# Shaping a nanobody against a UPF0033 domain

A lone cysteine sits on the strand face of our target, among isoleucines, a valine and several charged side chains. The target is a UPF0033 domain-containing protein from unclassified Desulfobacteraceae, possibly just one domain of it, and the binder is a nanobody. All structures and binding changes here come from computation, not measurement.

Target sequence: MLQKNIHHLDIRGAIAPITFLQVNRAFREMKHGEILEIQGDDADTRQDIFQVMNMFHYQIVGIEDRKTFFRICLKKR

Starting nanobody: QVQLQQSGGGLVQAGGSLRLSCAASGRTDDIYLMGWFRQAPGKEREFVGGINLLYDTTTYADSVRGRFTISRDDAKATVYLQMNSLKPEDTAVYYCATGPLMYFDLSKSEYDIWGQGTQVTVSS

Modelled complex:
């Protein structure tokens, strides 16, 4: 029941292409079944994340989405 | 996949305490949340509380806050609902549940796997 391998990436205040590179590198370095938590602050950044994620097999397992803040937990498949 | 087996419950006097258990089996590594719900006769099922298993944080409905506590035992793949200071209005069938997608507001999460239910009866 316990999930222990959570990687944290805080991209609040970052903009493309830096956001693209950070997410891509973090997810590539993960092992199967590990979780990446991404914290961001705007819709353009969220869109960039999903463009990067098209290159990977993943599952969305957690969501927090507020006006100026989002958190998404992605499981690597 | 995942199955939830409930235990505990029963009859107790007002002011008393009970602890409910929800034991998970199957692919328990994929469980990120556990919610507790209850359904009184003639009423709709309502959220009681829940635990975010990624961050070990708990949320409670206002009606039970301060009286109910959720805890976990990872070795047993079990989540507990400790119910103190019980009132007759707490009488209900209690359910634990989990699902594939956690919202951090646990009351709004997706719950598609349910325990069998446990009757709790609080006498006045």
């Amino acid at each position: 029941m316990l999930q222990k391998n959570i990687h944290h990436l805080d991209i609040r205040g970052a903009i493309a292409p830096i956001t693209f590179l950070q997410v891509n590198r973090a997810f590539r370095e993960m092992k199967h079944g590990e979780i990446l938590e991404i914290q961001g602050d705007d819709a353009d950044t969220r869109q960039d994340i999903f463009q990067v994620m098209n290159m990977f097999h993943y599952q969305i397992v957690g969501i927090e989405d507020r006006k100026t803040f989002f958190r998404i937990c992605l499981k690597k498949r | 996949q995942v199955q939830l087996q409930q235990s505990g419950g029963g009859l107790v006097q007002a002011g008393g305490s009970l602890r409910l258990s929800c034991a998970a089996s199957g692919r328990t590594d994929d469980i990120y949340l556990m919610g507790w719900f209850r359904q009184a006769p003639g009423k709709e099922r309502e959220f009681v509380g829940g635990i975010n298993l990624l961050y070990d944080t708990t949320t409670y409905a206002d009606s039970v806050r301060g009286r109910f506590t959720i805890s976990r035992d990872d070795a047993k793949a079990t989540v507990y609902l400790q119910m103190n200071s019980l009132k007759p209005e707490d009488t209900a069938v209690y359910y634990c549940a989990t699902g594939p997608l956690m919202y951090f507001d646990l009351s709004k999460s997706e719950y598609d796997i349910w325990g069998q239910g446990t009757q709790v009866t609080v006498s006045s």

Numbering is sequential along each chain, with no antibody scheme. At the start, the binder's CDR3 loop pairs backbone to backbone with the target's Val61 and Ile63, while CDR1 and CDR2 reach neighbouring strands. Every change is made to the binder, on top of the running best, which is initially the starting nanobody.

## 1. Pro100Lys and Tyr103His

Both changes fall in CDR3, where Pro100 grazes the target's Gln59, Ile60 and Val61, and Tyr103 rests on its Ile63. Between the running best and this variant, neither is predicted to be the better binder, so the starting design stays.

Lys100 makes the same glancing contacts, and His103 still rests on Ile63. A smaller ring apparently does that job about equally well.

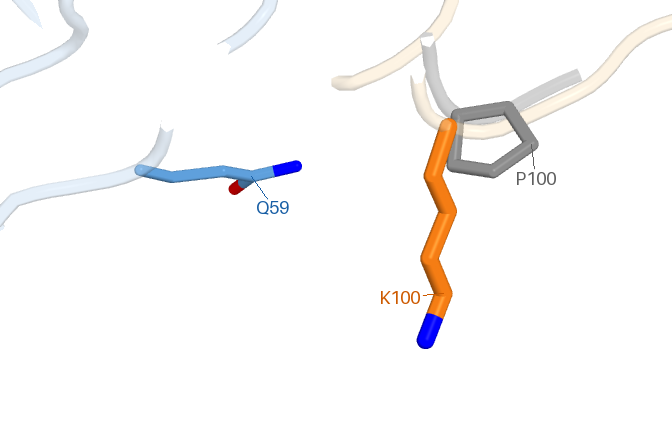
Pro100Lys near the target's Gln59, with the old side chain gray, the new one orange and target residues blue. The close-ups each come from a single predicted structure, whose polar contacts are dashed; the text follows the consensus of the predictions, so the two can differ.

## 2. Glu110Pro

Glu110 lies later in CDR3 and has no lasting contact with the target. For this variant, we'd expect weaker binding than the running best's, and the glutamate stays.

No reliable bound structure emerges, so contacts cannot explain the result. Proline restricts the backbone and lacks an amide hydrogen, which might disturb the loop's shape.

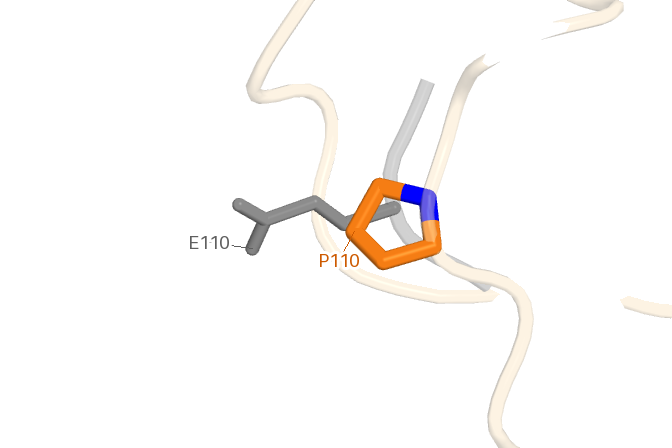
Glu110Pro, with no target residue near enough to draw.

## 3. Leu54Phe

Leu54, in CDR2, lies against the target's Ile6 and Cys73. With phenylalanine in its place, the binder plausibly binds worse, according to the prediction, and we keep leucine.

The variant cannot be placed on the target with confidence. Both side chains are hydrophobic, so shape is the likelier problem: a rigid ring may not fit where a branched chain does.

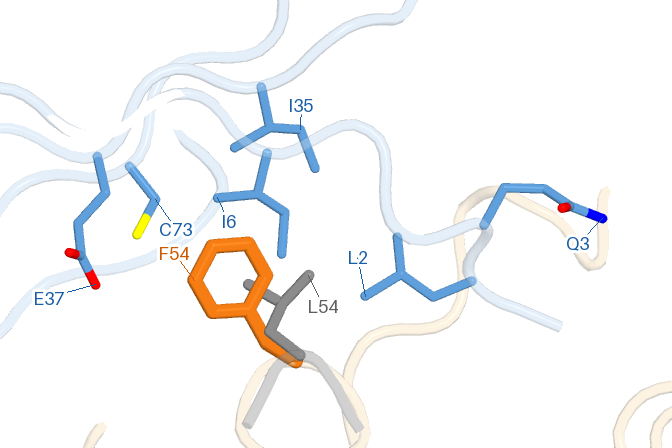
Leu54Phe with the target's Ile6, Ile35, Glu37 and Cys73.

## 4. Pro100Lys

Here the proline that skims the target's Gln59, Ile60 and Val61 is changed alone. On evaluation, this binder is predicted to bind about as strongly as the running best, which stays.

Lysine again only skims those residues, suggesting that this peripheral position is tolerant. Elsewhere, the binder's Arg27 comes near the like-charged target Arg77, with no evident net cost.

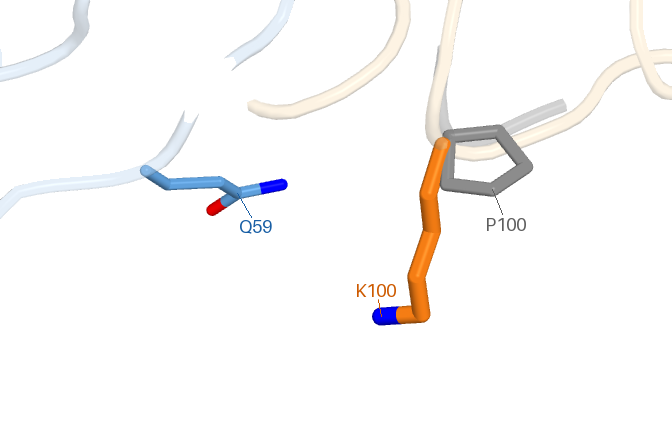
Pro100Lys beside the target's Gln59.

## 5. Leu54Trp

The leucine touching the target's Ile6 and Cys73 now becomes the largest aromatic residue. Our model suggests that Leu54Trp greatly hinders recognition of the target, and it is dropped.

Again there is no dependable pose. Phenylalanine does worse than leucine and tryptophan far worse, a trend consistent with limited room here.

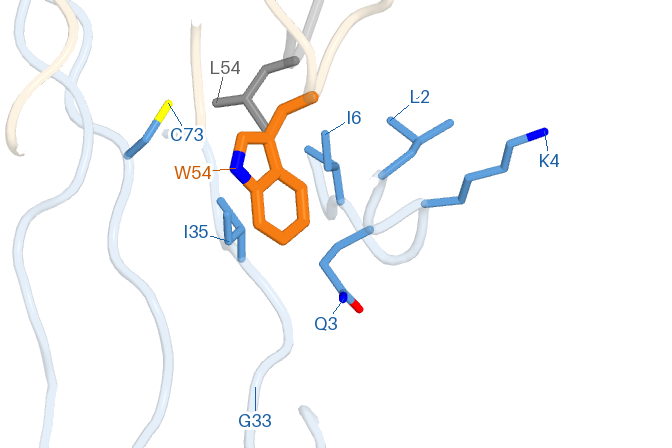
Leu54Trp with the target's Leu2, Gln3, Ile6, Ile35 and Cys73.

## 6. Tyr32Lys

Tyr32, in CDR1, covers the target's Ile35 and Val61. In silico, the variant's affinity falls far below the running best's, so tyrosine remains.

The complex is too uncertain to read contacts from. Lysine probably makes a poor substitute for a broad ring on this hydrophobic patch, and its charge could be unwelcome near the target's Lys75.

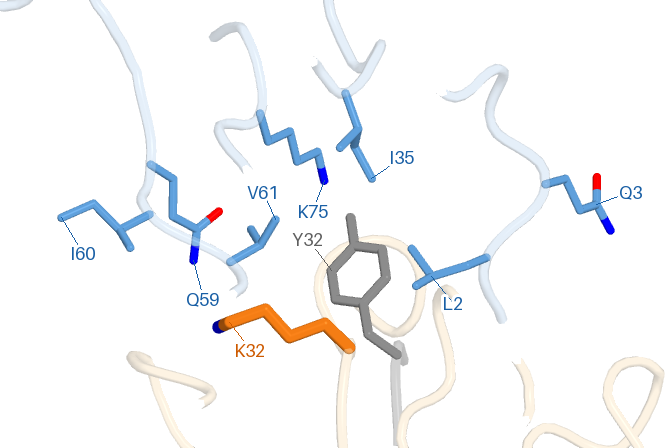
Tyr32Lys with the target's Ile35, Val61 and Lys75.

## 7. Tyr55Gly and Phe104Arg

In CDR2, Tyr55 touches and hydrogen-bonds to the target's Glu37. In CDR3, Phe104 spreads over the target's Gly62, Ile63, Glu64, Arg71 and Cys73, with a backbone hydrogen bond to Ile63. Of the two designs, the running best is the better predicted binder, and it stands.

The variant has no convincing pose. Glycine removes a whole side chain, while arginine could bring positive charge near the target's Arg71. Either might be responsible.

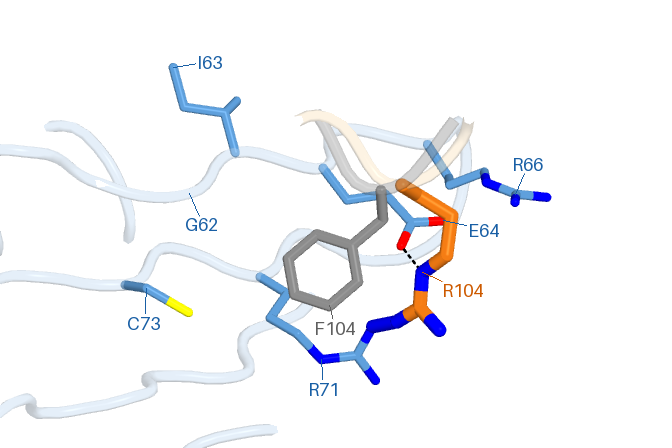
Phe104Arg with the target's Ile63, Glu64, Arg71 and Cys73.

## 8. Tyr55Trp and Leu101Val

Tyr55 is the partner of the target's Glu37, and Leu101, in CDR3, lies across the target's Ile60, Val61 and Ile63. We'd expect this variant to bind more weakly than the running best, so neither change is kept.

Trp55 retains the Glu37 hydrogen bond and adds packing on the target's Arg71 and Cys73, but the shorter Val101 reaches only Ile63. The binder's Phe104 also loses its packing on Gly62, Ile63 and Cys73, perhaps crowded by tryptophan. Gains elsewhere, including a salt bridge from binder Asp29 to target Lys4, apparently do not compensate.

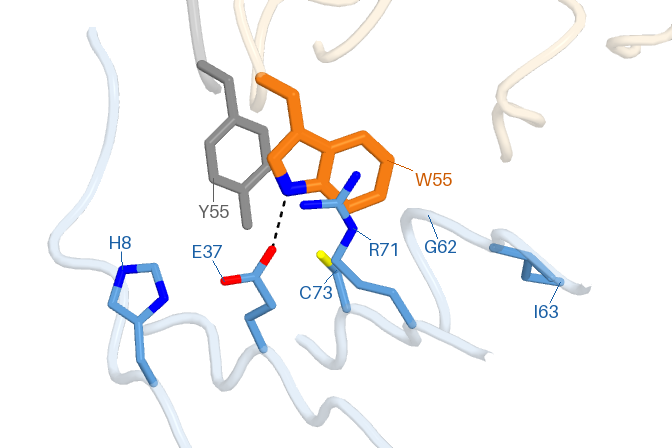
Tyr55Trp with the target's Glu37, Arg71 and Cys73.

## 9. Met102Phe and Phe104Tyr

Met102 holds the target's Val61 and Ile63 through backbone hydrogen bonds, while Phe104 covers its Gly62 to Glu64, Arg71 and Cys73. With both changes in place, the binder is predicted to bind better and becomes the running best.

Phe102 keeps the backbone pairing and lays its ring on Val61, Gly62 and Cys73. Since glycine has no side chain, it plausibly leaves room for a flat ring. Tyr104 hydrogen-bonds to the target's Glu37 but gives up Gly62 and Cys73, and the binder's Tyr55 gains packing on target Ile6 and Cys73. This design alone cannot tell us which change helps.

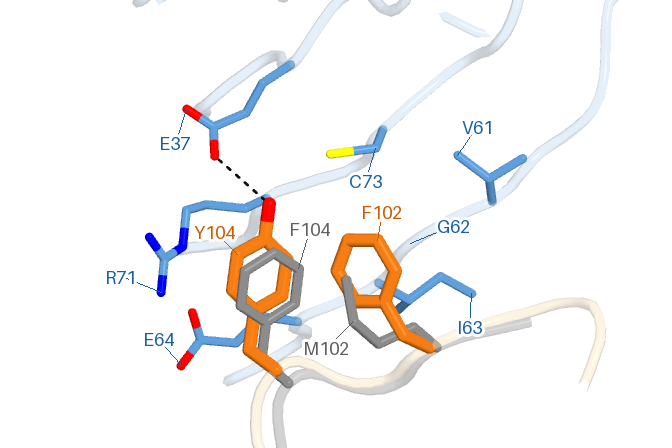
Met102Phe and Phe104Tyr with the target's Glu37, Val61, Gly62, Ile63, Arg71 and Cys73.

## 10. Tyr32Ser and Phe102Asn

Tyr32 sits on the target's Ile35 and Val61, and Phe102 on its Val61, Gly62 and Cys73. When evaluated, this binder is predicted to bind far more weakly than the running best, and both rings stay.

No trustworthy pose results. Small polar residues would likely leave both hydrophobic patches poorly covered, though we cannot divide the loss between them.

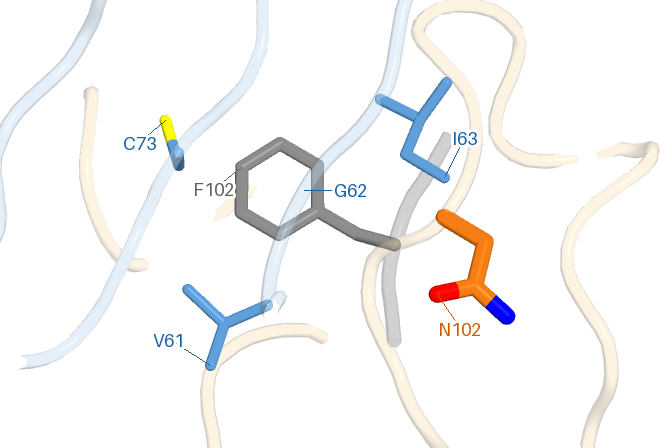
Phe102Asn, laid onto the earlier design's pose, with the target's Val61, Gly62, Ile63 and Cys73.

## 11. Ile31Val

Ile31, in CDR1, touches the target's Met1, and valine is just one carbon smaller. Our model suggests that this change strongly impairs recognition, so isoleucine stays.

Val31 still touches Met1, so the local contact does not explain the drop. Further off, binder residues Leu54, Tyr55 and Leu101 lose packing on the target's Ile35, Cys73 and Ile60, respectively. The binder's Asp29 gains a salt bridge and a backbone hydrogen bond with target Lys75, while its Arg27 nears target Arg77. Ile31 may help position the loops.

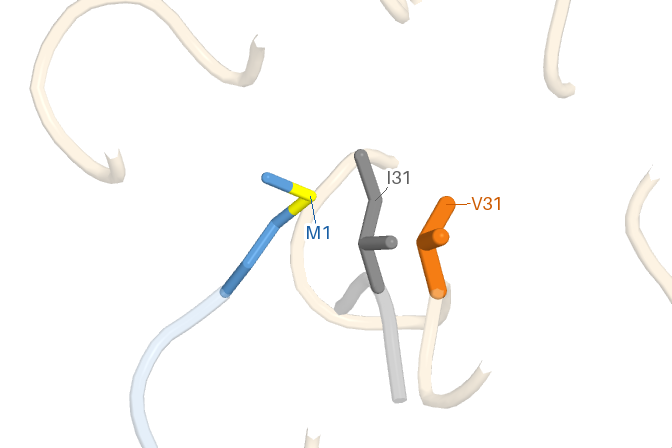
Ile31Val beside the target's Met1.

## 12. Tyr104Phe

Tyr104 hydrogen-bonds to the target's Glu37, pairs with the backbone of Ile63 and packs against Ile63, Glu64 and Arg71. In silico, affinity improves over the running best, and Phe104 is carried forward.

The ring loses the Glu37 bond and regains Cys73. A hydroxyl must shed water to enter an interface, and here its bond may not repay that cost. This design differs from the start only by Met102Phe, so that change accounts for the predicted progress so far.

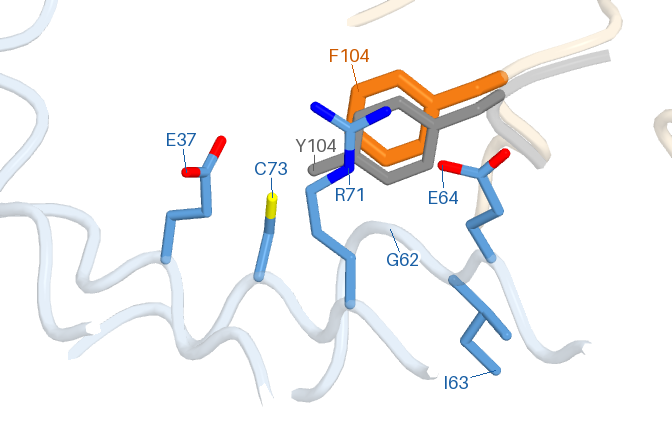
Tyr104Phe with the target's Glu37, Ile63, Glu64, Arg71 and Cys73.

## 13. Leu101Ile and Tyr103His

Leu101 now runs along the target's Ile60 to Ile63, and Tyr103 leans on Ile63. Of the two designs, the variant is the better predicted binder, and both changes enter the running best.

Ile101 covers the same stretch, His103 extends to the target's Glu64, and the binder's Tyr32 gains a hydrogen bond to target Lys75. Isoleucine favors extended backbones and may steady the pairing, while histidine offers a polar ring beside an acidic residue. Histidine brought no gain in design 1, but the background differs, so neither change can claim the credit.

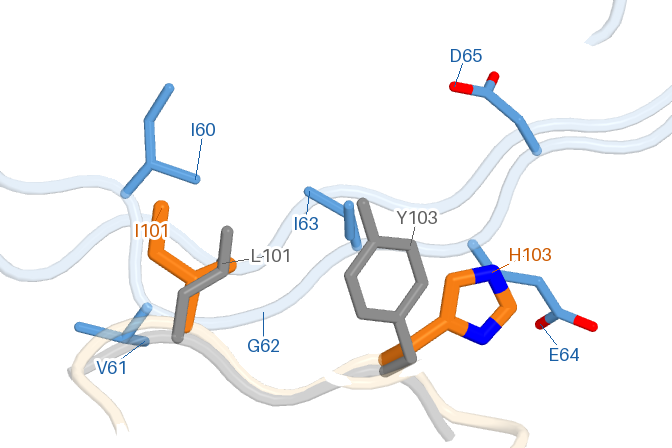
Leu101Ile and Tyr103His along the target's Ile60 to Asp65.

## 14. Phe102Met

Phe102, which covers the target's Val61, Gly62 and Cys73, returns to the starting methionine. We'd expect much weaker binding than the running best's, and phenylalanine is retained.

Met102 preserves the backbone bonds but packs only on Gly62. The binder's Tyr55 also loses Cys73, and its Ile101 loses Val61 and Gly62, although framework Asp74 gains a backbone bond to target Met1. The ring seems both to fill the site and to organize its neighbours.

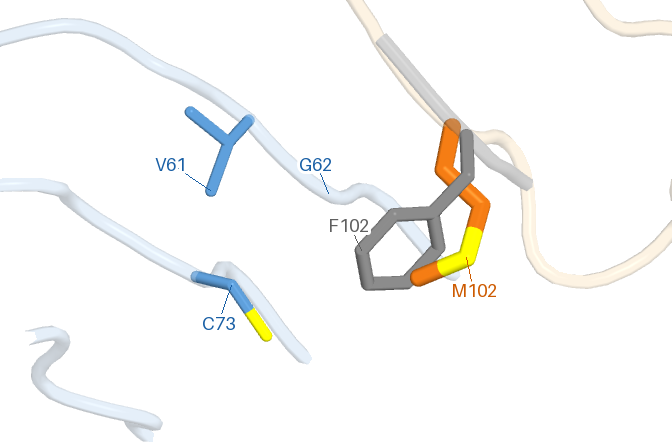
Phe102Met with the target's Val61, Gly62 and Cys73.

## 15. Met34Ile and Phe102Met

Met34, in CDR1, makes no persistent target contact, whereas Phe102 lies on the target's Val61, Gly62 and Cys73. With this pair in place, the binder is predicted to bind far worse, and the running best holds.

Ile34 also stays clear of the target, and Met102 again packs only on Gly62. The binder's Tyr55, Ile101 and His103 lose target Cys73, Val61 and Glu64, respectively. Phe102Met alone suffices for a large predicted loss, and Met34Ile offers no evident rescue.

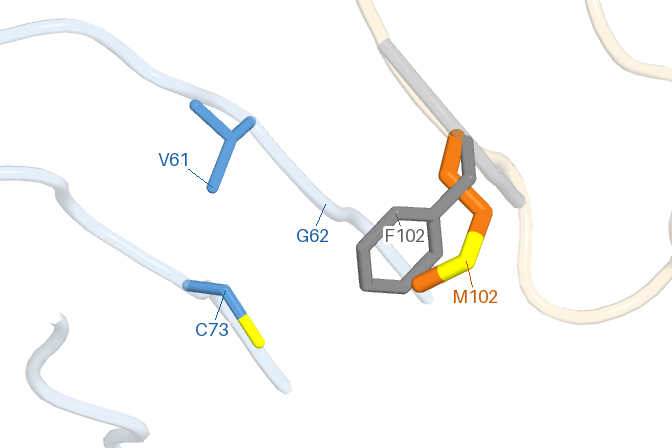
Phe102Met in the Met34Ile variant, with the target's Val61, Gly62 and Cys73.

## 16. Tyr55Leu and His103Val

Tyr55 packs against the target's Ile6 and Cys73 and hydrogen-bonds to Glu37, while His103 rests on its Ile63 and Glu64. Once evaluated, this binder is expected to bind far more weakly than the running best, and it is set aside.

Leu55 only brushes Ile6, Glu37 and Arg71, and Val103 hardly reaches Ile63. The binder's Ile101 loses its packing on Ile63, and Phe104 its backbone bond there. Both replacements may be too short, and leucine's side chain cannot hydrogen-bond.

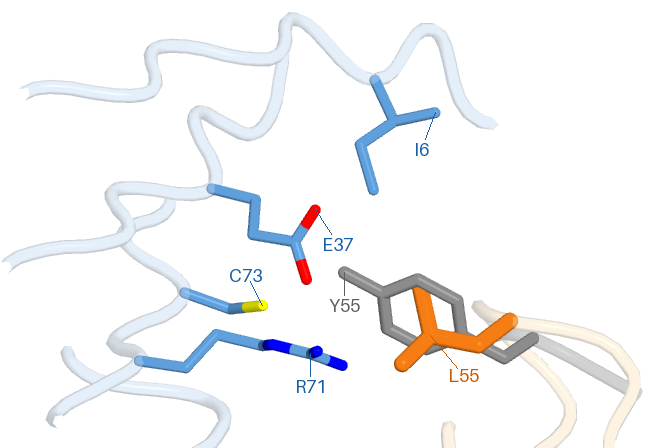
Tyr55Leu with the target's Ile6, Glu37, Arg71 and Cys73.

## 17. Tyr55Gly and Pro100Lys

Tyr55 links the target's Ile6, Glu37 and Cys73, while Pro100 just grazes its Ile60 and Val61. Our model suggests that this pair severely weakens recognition, so neither change is adopted.

Gly55 makes no lasting contact, and Lys100 remains peripheral. Since Pro100Lys was roughly neutral in the starting design, losing tyrosine is the likelier cause.

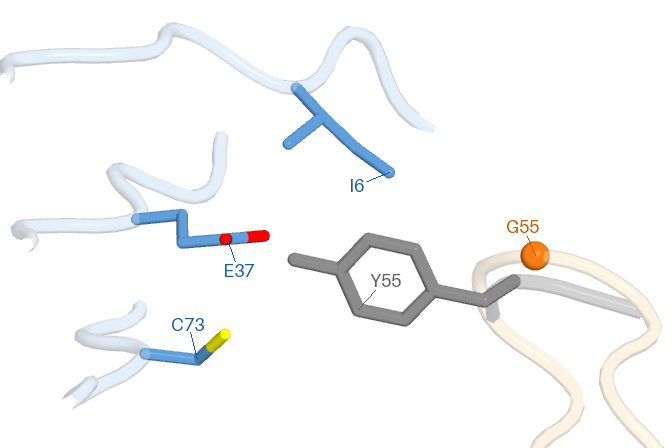
Tyr55Gly with the target's Ile6, Glu37 and Cys73.

## 18. Tyr32Leu and Phe102Val

Tyr32 covers the target's Ile35 and Val61 and hydrogen-bonds to Lys75, while Phe102 covers its Val61, Gly62 and Cys73. In silico, affinity declines sharply relative to the running best, which remains in place.

Leu32 keeps only Val61, and Val102 only its backbone bonds. The binder's Leu54, Tyr55 and Ile101 lose target Ile35, Ile6 and Ile60, respectively, though Tyr55 gains packing on Glu37. Hydrophobicity without the reach of a ring seems insufficient at one or both positions.

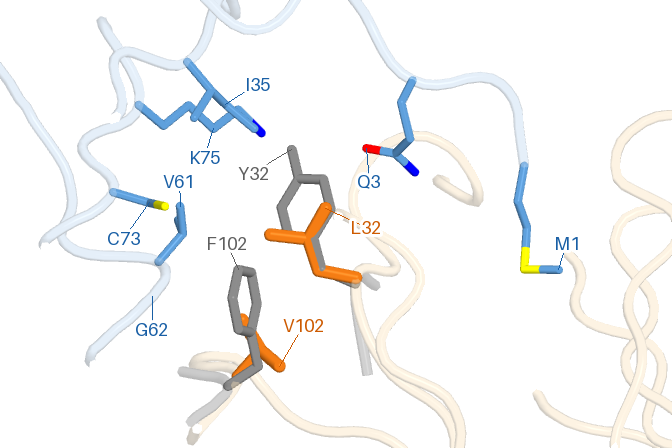
Tyr32Leu and Phe102Val with the target's Ile35, Val61, Gly62, Cys73 and Lys75.

## What this target wants

The overall best is design 13, carrying Leu101Ile, Met102Phe and Tyr103His. It is predicted to bind far better than the start, with a confidently modelled interface.

Final nanobody: QVQLQQSGGGLVQAGGSLRLSCAASGRTDDIYLMGWFRQAPGKEREFVGGINLLYDTTTYADSVRGRFTISRDDAKATVYLQMNSLKPEDTAVYYCATGPIFHFDLSKSEYDIWGQGTQVTVSS

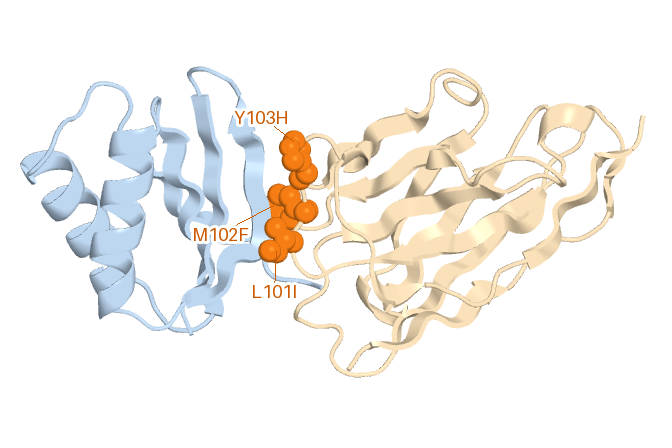
The final complex, with the target pale blue, the binder pale orange and the side chains that differ from the start as orange spheres.

The predictions favor a CDR3 that pairs with the backbone of the target's Val61 and Ile63 and covers the adjoining face with rings. The clearest preference is for phenylalanine at binder position 102, over the target's Val61, Gly62 and Cys73. At 104, phenylalanine is favored over tyrosine, despite tyrosine's extra hydrogen bond. Ile101 and His103 are favored as a pair, while position 100 tolerates proline or lysine.

Around this core, the predictions favor keeping the binder's Tyr32 over target Ile35 and Val61, within reach of Lys75, which also forms a salt bridge with binder Asp30. They favor a compact leucine at 54 against target Ile6 and Ile35, and tyrosine at 55 to combine packing with a bond to target Glu37, although that position was never changed alone.

They argue against aromatic bulk at 54, lysine at 32, and giving up the rings at 32, 55 or 102 for smaller side chains. They also disfavor valine at 31 and proline at 110, where even a residue with little or no target contact may be needed to hold the loops in place.